# Antibody Fv mutations against an OmpR/PhoB-type domain

The target was an OmpR/PhoB-type domain-containing protein from Vibrionales.

Target sequence: MNTDSYPVIEGERLEQNEVLEVSGKVIELNTKLIRNLENGYVVGTMPLAYRKIILFMNRHRGQLFSVRQLKSIGWEGERVTNSSVIVAISEIRSILGDGLILTITGEGYVFQP

Starting Fv, with its heavy chain (HC) and light chain (LC) each numbered sequentially: VH: EVKLHQSGAELVNPGASVKISCKAPGYTFIDYLMEWVKQRPGHGLEWIGEINLKNGETNYNEKFKDKATFTADTSSNTAYMQLSSLTSDDSAVYYCAKDSFIYWGQGTTVTVSS VL: DIELTQSPSSMYASLGERVTITCKASQDVIFAVNWFQQKPGKSPKTLIYHYRKLADGVPSRFSGSGSGQDYSLIISSLEFEDMGIYYCLQGHIYPMTFGGGTKLELK

Co-folded model of the target and the binder:
Amino acid sequence: MNTDSYPVIEGERLEQNEVLEVSGKVIELNTKLIRNLENGYVVGTMPLAYRKIILFMNRHRGQLFSVRQLKSIGWEGERVTNSSVIVAISEIRSILGDGLILTITGEGYVFQP
Amino acid sequence: EVKLHQSGAELVNPGASVKISCKAPGYTFIDYLMEWVKQRPGHGLEWIGEINLKNGETNYNEKFKDKATFTADTSSNTAYMQLSSLTSDDSAVYYCAKDSFIYWGQGTTVTVSS
Amino acid sequence: DIELTQSPSSMYASLGERVTITCKASQDVIFAVNWFQQKPGKSPKTLIYHYRKLADGVPSRFSGSGSGQDYSLIISSLEFEDMGIYYCLQGHIYPMTFGGGTKLELK
Repeated sequence: MNTDSYPVIEGERLEQNEVLEVSGKVIELNTKLIRNLENGYVVGTMPLAYRKIILFMNRHRGQLFSVRQLKSIGWEGERVTNSSVIVAISEIRSILGDGLILTITGEGYVFQP
Repeated sequence: EVKLHQSGAELVNPGASVKISCKAPGYTFIDYLMEWVKQRPGHGLEWIGEINLKNGETNYNEKFKDKATFTADTSSNTAYMQLSSLTSDDSAVYYCAKDSFIYWGQGTTVTVSS
Repeated sequence: DIELTQSPSSMYASLGERVTITCKASQDVIFAVNWFQQKPGKSPKTLIYHYRKLADGVPSRFSGSGSGQDYSLIISSLEFEDMGIYYCLQGHIYPMTFGGGTKLELK
């Protein structure tokens, strides 16, 4: 399996136990459940693709990710639209707050907590 | 107010081609994608495809790959759609749309004469 | 291609009534759903994008909800100017596809 569009950047893969603690919430690759950091109660859900995107961006804080790169990170699918990434970022912002992901217009997105 | 401006209505002969333009404002949008949509009376809305105004990359609905050709003029922020080998089935209103279909053009009516 | 089934295909409703229009996708479209209103002779007008976000200038009586394969457009209290045809669109999987439309008429 060797393609130019391999879904992770240069062979990099998220750990199964990958975790992000931000904005008082816990996001884990293994579960769609989003929990309150202080009390552990479920406060929402996040699809796998979105968890992959935000956890991968968290590993590379400050790095610019293009829409194509984020599409590859979130999905393996050759049929997934570019606008799916835009929807993903919008939903991540709705869950985590507007101040964590910066849009670089025409170029992509940066995670900067 | 974001407004997309499309070229005017076309009355054309069967077998001819037509080129429709769609100009976006000069300021920056969320992305560079321009969408094209066909609407015939009684047939609803059909996605034709999209073009990236910055780099020219295209994605076509397979149904229209032999009918429609997209180009763009990056300097003028204008997308073009050429429809070839026109038949009566191509008589429709054609729309452009931008930013995940948030903004729509006013529509361009193409009428293929019998 | 992803098929979007809108329900109902047409309906009559009274002023002030709560109206719900549904859009069911043949597979998961992961929130990539828009809702449009179209009046005779006009281009579509976006009401809701990204399944729940209200477009600029759209009255707050409109809202959207859903997940996975099932999405809804809600008009909390119907007004006269809400007559028209409503469409959903999925923007997740190529080719992007529209629902067949819902014609909304006043009683």

All structures and outcomes below were predicted computationally, and none was verified by experiment.

## The LC CDR1 and CDR2 loops

Taken alone, LC Ile30Met was predicted to bind the target more tightly than the starting Fv. Both residues rested against target Pro47 and Tyr50, with a backbone hydrogen bond to Tyr50, while neighbouring LC Phe31 lost its contact with Pro47. These contacts did not explain the gain, although the flexible, unbranched methionine may have fitted the surface more easily. This became the working design.

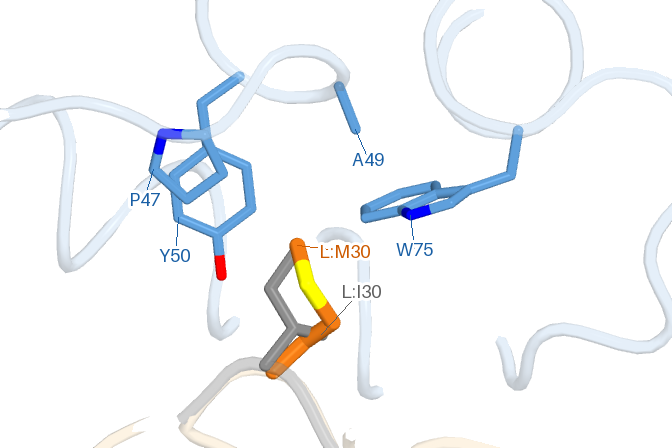
LC Ile30Met is shown with the old side chain in gray, the new one in orange and target Pro47, Ala49, Tyr50 and Trp75 in blue. Here and below, any dashes link polar atoms that lie close in one sampled model; only those that persist from model to model count as bonds in the text.

Predicted binding after LC Arg52Phe was weaker. The CDR2 arginine had formed a salt bridge with Glu91 and a hydrogen bond to Ser94, both on a target helix. Phenylalanine, which has neither a charge nor a side-chain donor, only grazed Ser94. Losing these polar interactions probably caused the decline, and arginine was retained.

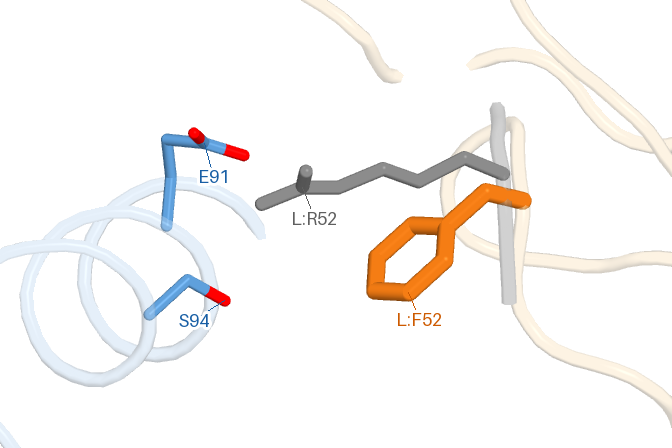
LC Arg52Phe is shown with target Glu91 and Ser94.

Next to the working design, LC Lys53Ser bound equally well in the predictions. Lysine had donated a hydrogen bond to target Ser90, whereas the shorter serine made no lasting contact. That bond therefore appeared dispensable, but the mutation brought no gain and was not adopted.

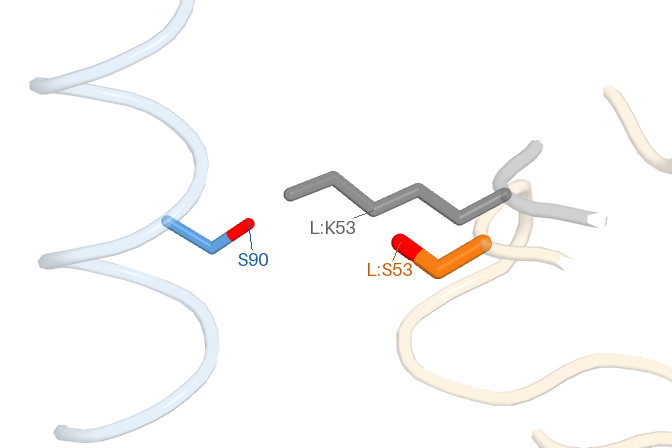
LC Lys53Ser is shown with target Ser90.

## LC CDR3 and the target loop at Glu78

All told, LC Ile93Lys was computed to bind more strongly. Lysine preserved the packing that isoleucine had made against target Val80 and added a salt bridge with Glu78, although the main-chain hydrogen bond between LC Tyr94 and target Arg79 disappeared. A hydrocarbon stem ending in a positive charge seemed well suited to these adjacent nonpolar and acidic residues. The mutation was carried forward.

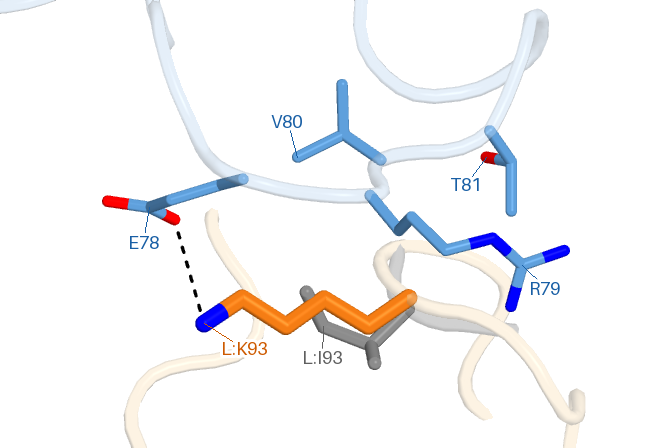
LC Ile93Lys is shown with target Glu78, Arg79, Val80 and Thr81.

LC Lys93Tyr was expected to bind on par with the working design. Tyrosine still lay against target Val80 and replaced the Glu78 salt bridge with a hydrogen bond. LC Tyr94 regained its main-chain bond to target Arg79, while LC His92 lost a backbone bond to target Thr81. The tie suggested that a polar link to Glu78 could serve with or without a charge. Lysine stayed.

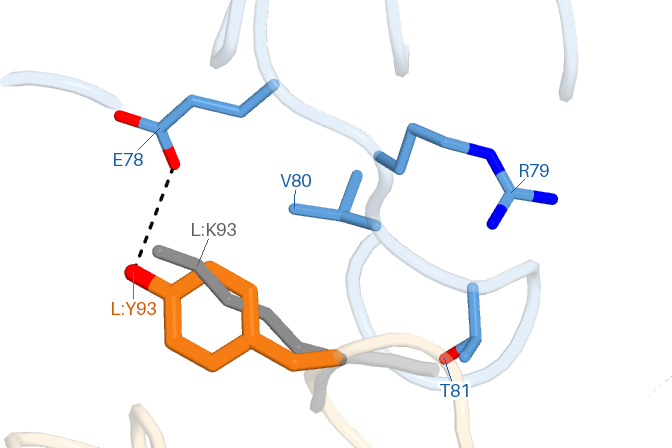
LC Lys93Tyr is shown with target Glu78, Arg79, Val80 and Thr81.

## LC CDR2 and HC CDR3 along the target helix

On its own, LC Tyr51Asn was predicted to tighten binding. Tyrosine had only brushed target Glu91, and asparagine made no persistent contact, so no new interaction accounted for the improvement. Removing a bulky ring that contributed little may have helped the neighbouring residues settle. Asparagine joined the working design.

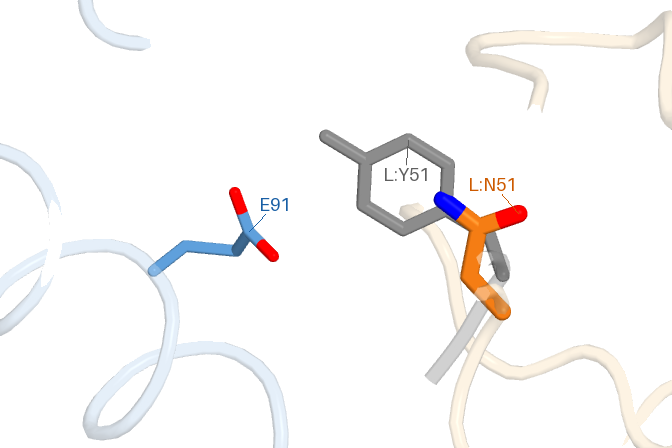
LC Tyr51Asn is shown with target Glu91.

Modelled binding after HC Ser100Gly was about the same. The CDR3 serine had formed a hydrogen bond with target Ser83, which glycine merely skimmed. The bond apparently added little, as can happen when water competes for the same groups. Serine was kept.

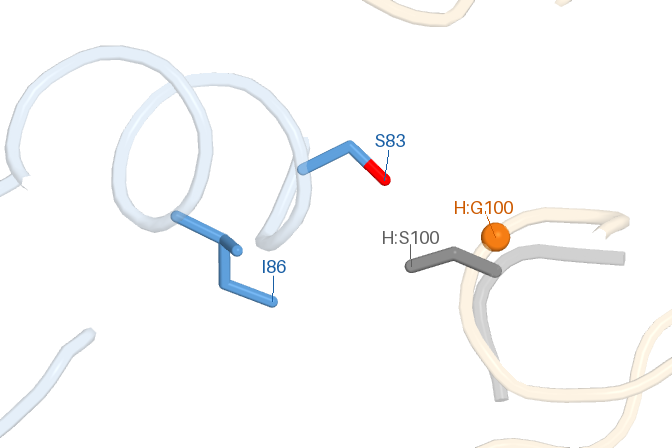
HC Ser100Gly is shown with target Ser83 and Ile86.

## LC CDR3 over target Arg79 to Thr81

Compared with the working design, LC Tyr94Thr was predicted to bind worse. Tyrosine had lain across target Arg79, Val80 and Thr81, whereas threonine made only marginal contact with Thr81. The hydrogen bond from HC Asn59 to target Arg79 was also lost. Threonine was probably too small to cover this loop, and the mutation was dropped.

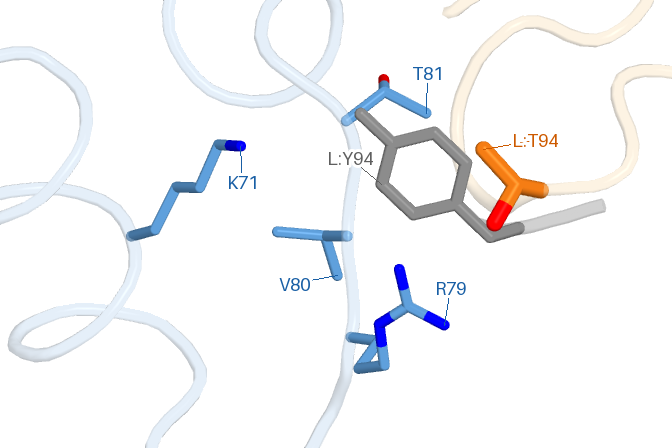
LC Tyr94Thr is shown with target Lys71, Arg79, Val80 and Thr81.

Overall, LC Tyr94Gln was computed to bind more weakly. Glutamine only grazed target Arg79 and Thr81, HC Asn59 again lost its bond to Arg79, and LC His92 lost a backbone bond to Thr81. A longer polar side chain thus seemed no substitute for the broad ring, and tyrosine remained.

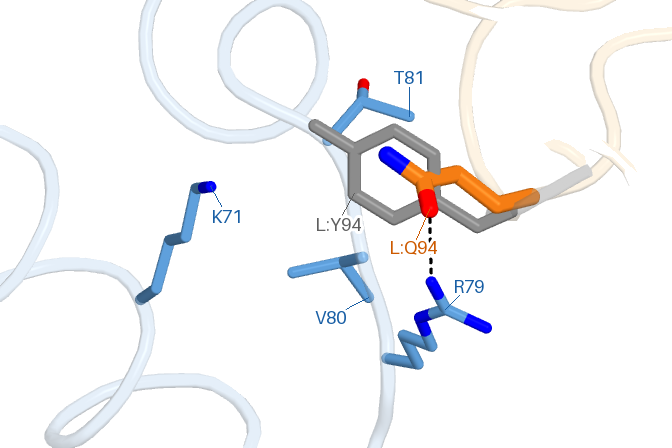
LC Tyr94Gln is shown with target Lys71, Arg79, Val80 and Thr81.

## The HC CDR1 edge

HC Thr28Asp was expected to roughly match the working design in binding. Both threonine and aspartate made only glancing contact with Thr105 in a target loop, and the added negative charge found no partner. The mutation was not taken forward.

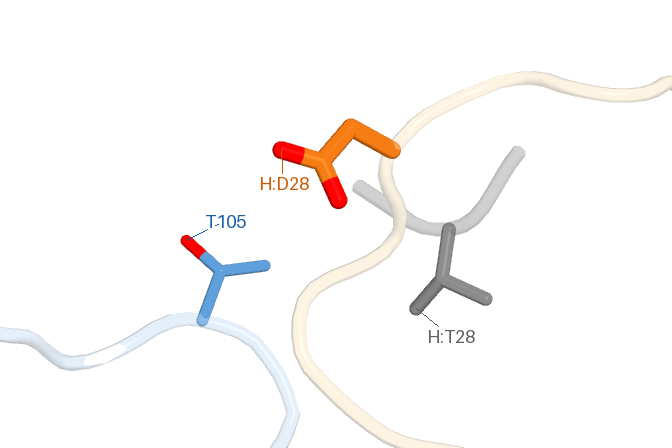
HC Thr28Asp is shown with target Thr105.

## The helical surface around target Val87

By itself, LC His50Leu was predicted to loosen binding. Leucine packed against target Ile86 and Val87 just as the CDR2 histidine had, so the contacts left the loss unexplained. The flat shape or polarity of histidine may have mattered even beside these nonpolar residues. Histidine was retained.

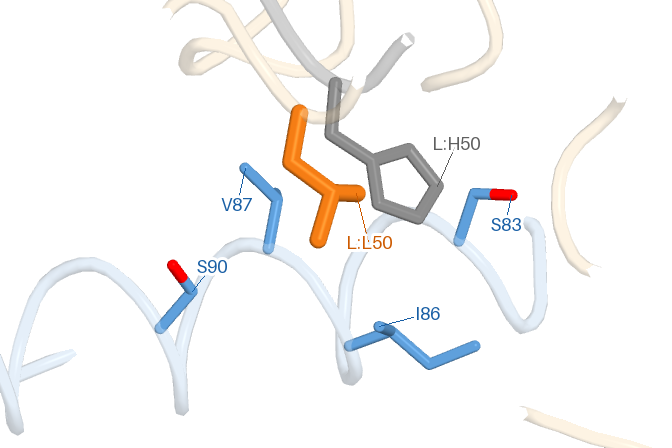
LC His50Leu is shown with target Ser83, Ile86, Val87 and Ser90.

Computed binding after LC Phe31Ile was far weaker. The CDR1 phenylalanine had contacted target Tyr50, Val87 and Glu91, but isoleucine no longer reached Tyr50. The ring probably bridged these separate helical segments in a way that a shorter, branched side chain could not, despite also being hydrophobic. Phenylalanine stayed.

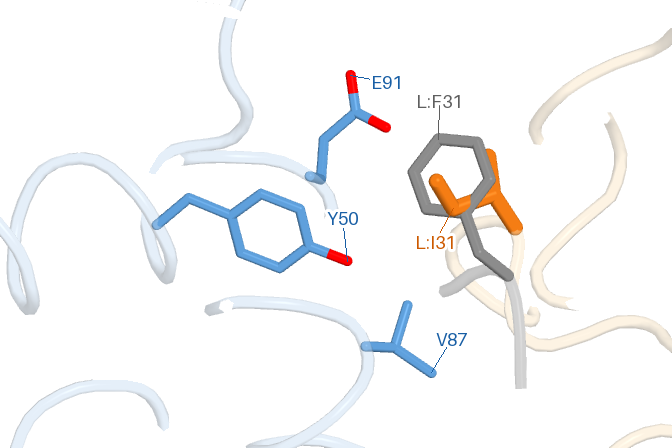
LC Phe31Ile is shown with target Tyr50, Val87 and Glu91.

Relative to the working design, HC Ser100Phe bound worse in the predictions. Phenylalanine exchanged the hydrogen bond to target Ser83 for packing against Ser83 and Val87. Because glycine had given up the same bond without evident cost, the bulk of the ring was the likelier cause. The mutation was discarded.

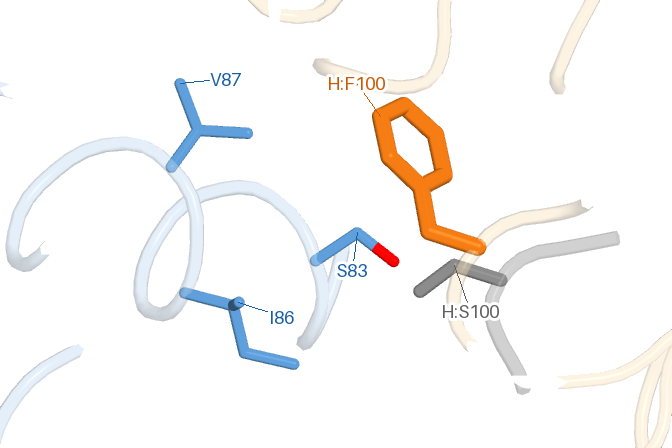
HC Ser100Phe is shown with target Ser83, Ile86 and Val87.

## The LC CDR3 and HC CDR1 loops

All told, LC His92Trp was predicted to bind far more weakly. Histidine had nestled against target Trp75 and Val80, with backbone hydrogen bonds to Thr81 and Ser84 and a side-chain bond to Ser84. The tryptophan design could not be placed reliably on the target, so its contacts were unknown. The larger ring may have disrupted this closely fitted network, and histidine was kept.

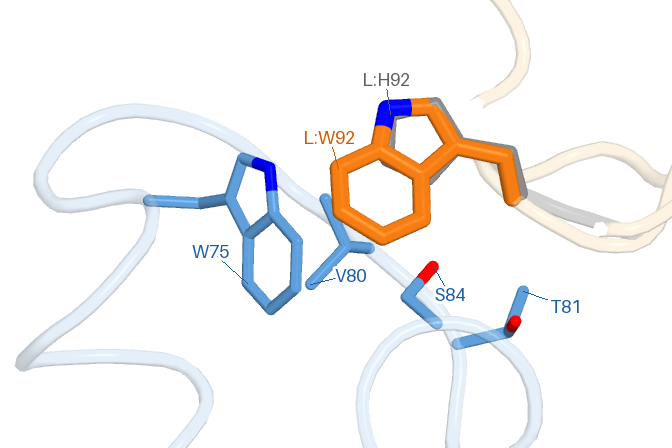
LC His92Trp is laid onto the earlier design's pose, with target Trp75, Val80, Thr81 and Ser84.

HC Phe29Ile was expected to show binding comparable to that of the working design. Neither residue engaged the target steadily from this CDR1 position, which was consistent with the neutral result. The working design was unchanged.

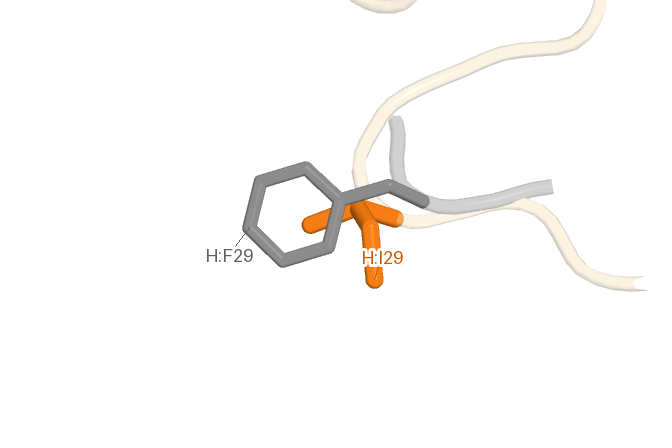
HC Phe29Ile is shown with no target residue near enough to be drawn.

Taken alone, LC Tyr94Leu was modelled as binding less tightly than the working design. Leucine preserved the packing against target Arg79 and Thr81 but lost Val80. As threonine and glutamine had also lost Val80, covering all of this stretch seemed to matter more than hydrophobicity alone. Tyrosine was retained.

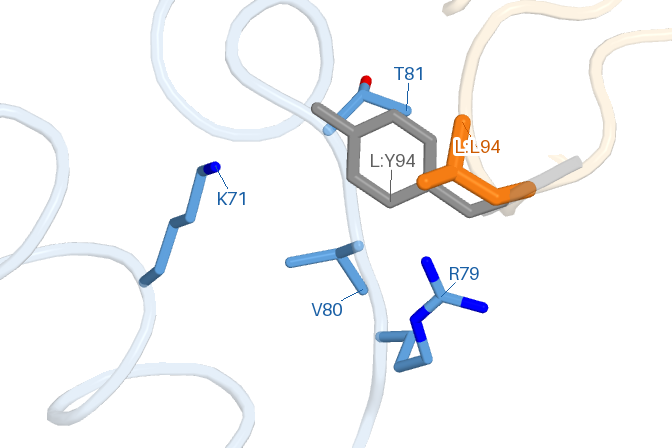
LC Tyr94Leu is shown with target Lys71, Arg79, Val80 and Thr81.

## The whole interface

The best design was LC Ile30Met + LC Tyr51Asn + LC Ile93Lys. It was predicted to bind far more strongly than the starting Fv, and its interface was modelled with confidence.

Final sequence: VH: EVKLHQSGAELVNPGASVKISCKAPGYTFIDYLMEWVKQRPGHGLEWIGEINLKNGETNYNEKFKDKATFTADTSSNTAYMQLSSLTSDDSAVYYCAKDSFIYWGQGTTVTVSS VL: DIELTQSPSSMYASLGERVTITCKASQDVMFAVNWFQQKPGKSPKTLIYHNRKLADGVPSRFSGSGSGQDYSLIISSLEFEDMGIYYCLQGHKYPMTFGGGTKLELK

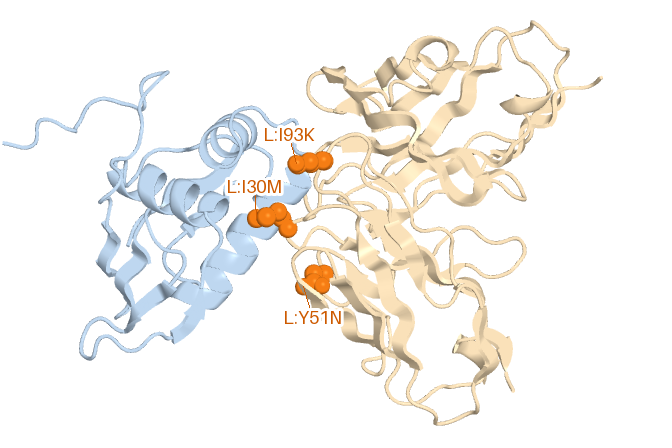
The final complex is shown with the target in pale blue, the binder in pale orange and the side chains that differ from the start as orange spheres.

The predictions favored an interface carried mainly by the LC. Along the target stretch from Trp75 to Ser84, they favored histidine at LC 92 for packing and hydrogen bonding, and tyrosine at LC 94 to cover Arg79 to Thr81. LC 93 was best served by a side chain that could both lie against target Val80 and make a polar contact with Glu78, as lysine and tyrosine did.

Against the target's helices, the preferred residues were phenylalanine at LC 31, spanning Tyr50, Val87 and Glu91, histidine at LC 50 beside Ile86 and Val87, and positively charged arginine at LC 52 opposite Glu91. Flexible methionine suited LC 30, where it contacted target Pro47, Tyr50 and Trp75 in the final complex. At LC 51, the smaller asparagine was preferred to tyrosine despite making no steady contact.

The predictions most strongly disfavored enlarging LC His92 to tryptophan or trading the LC Phe31 ring for isoleucine. They also argued against nonaromatic replacements for LC Tyr94, leucine at LC 50, and phenylalanine at LC 52 or HC 100. The mutations tested at LC 53, HC 28 and HC 29 made little difference, as did glycine at HC 100.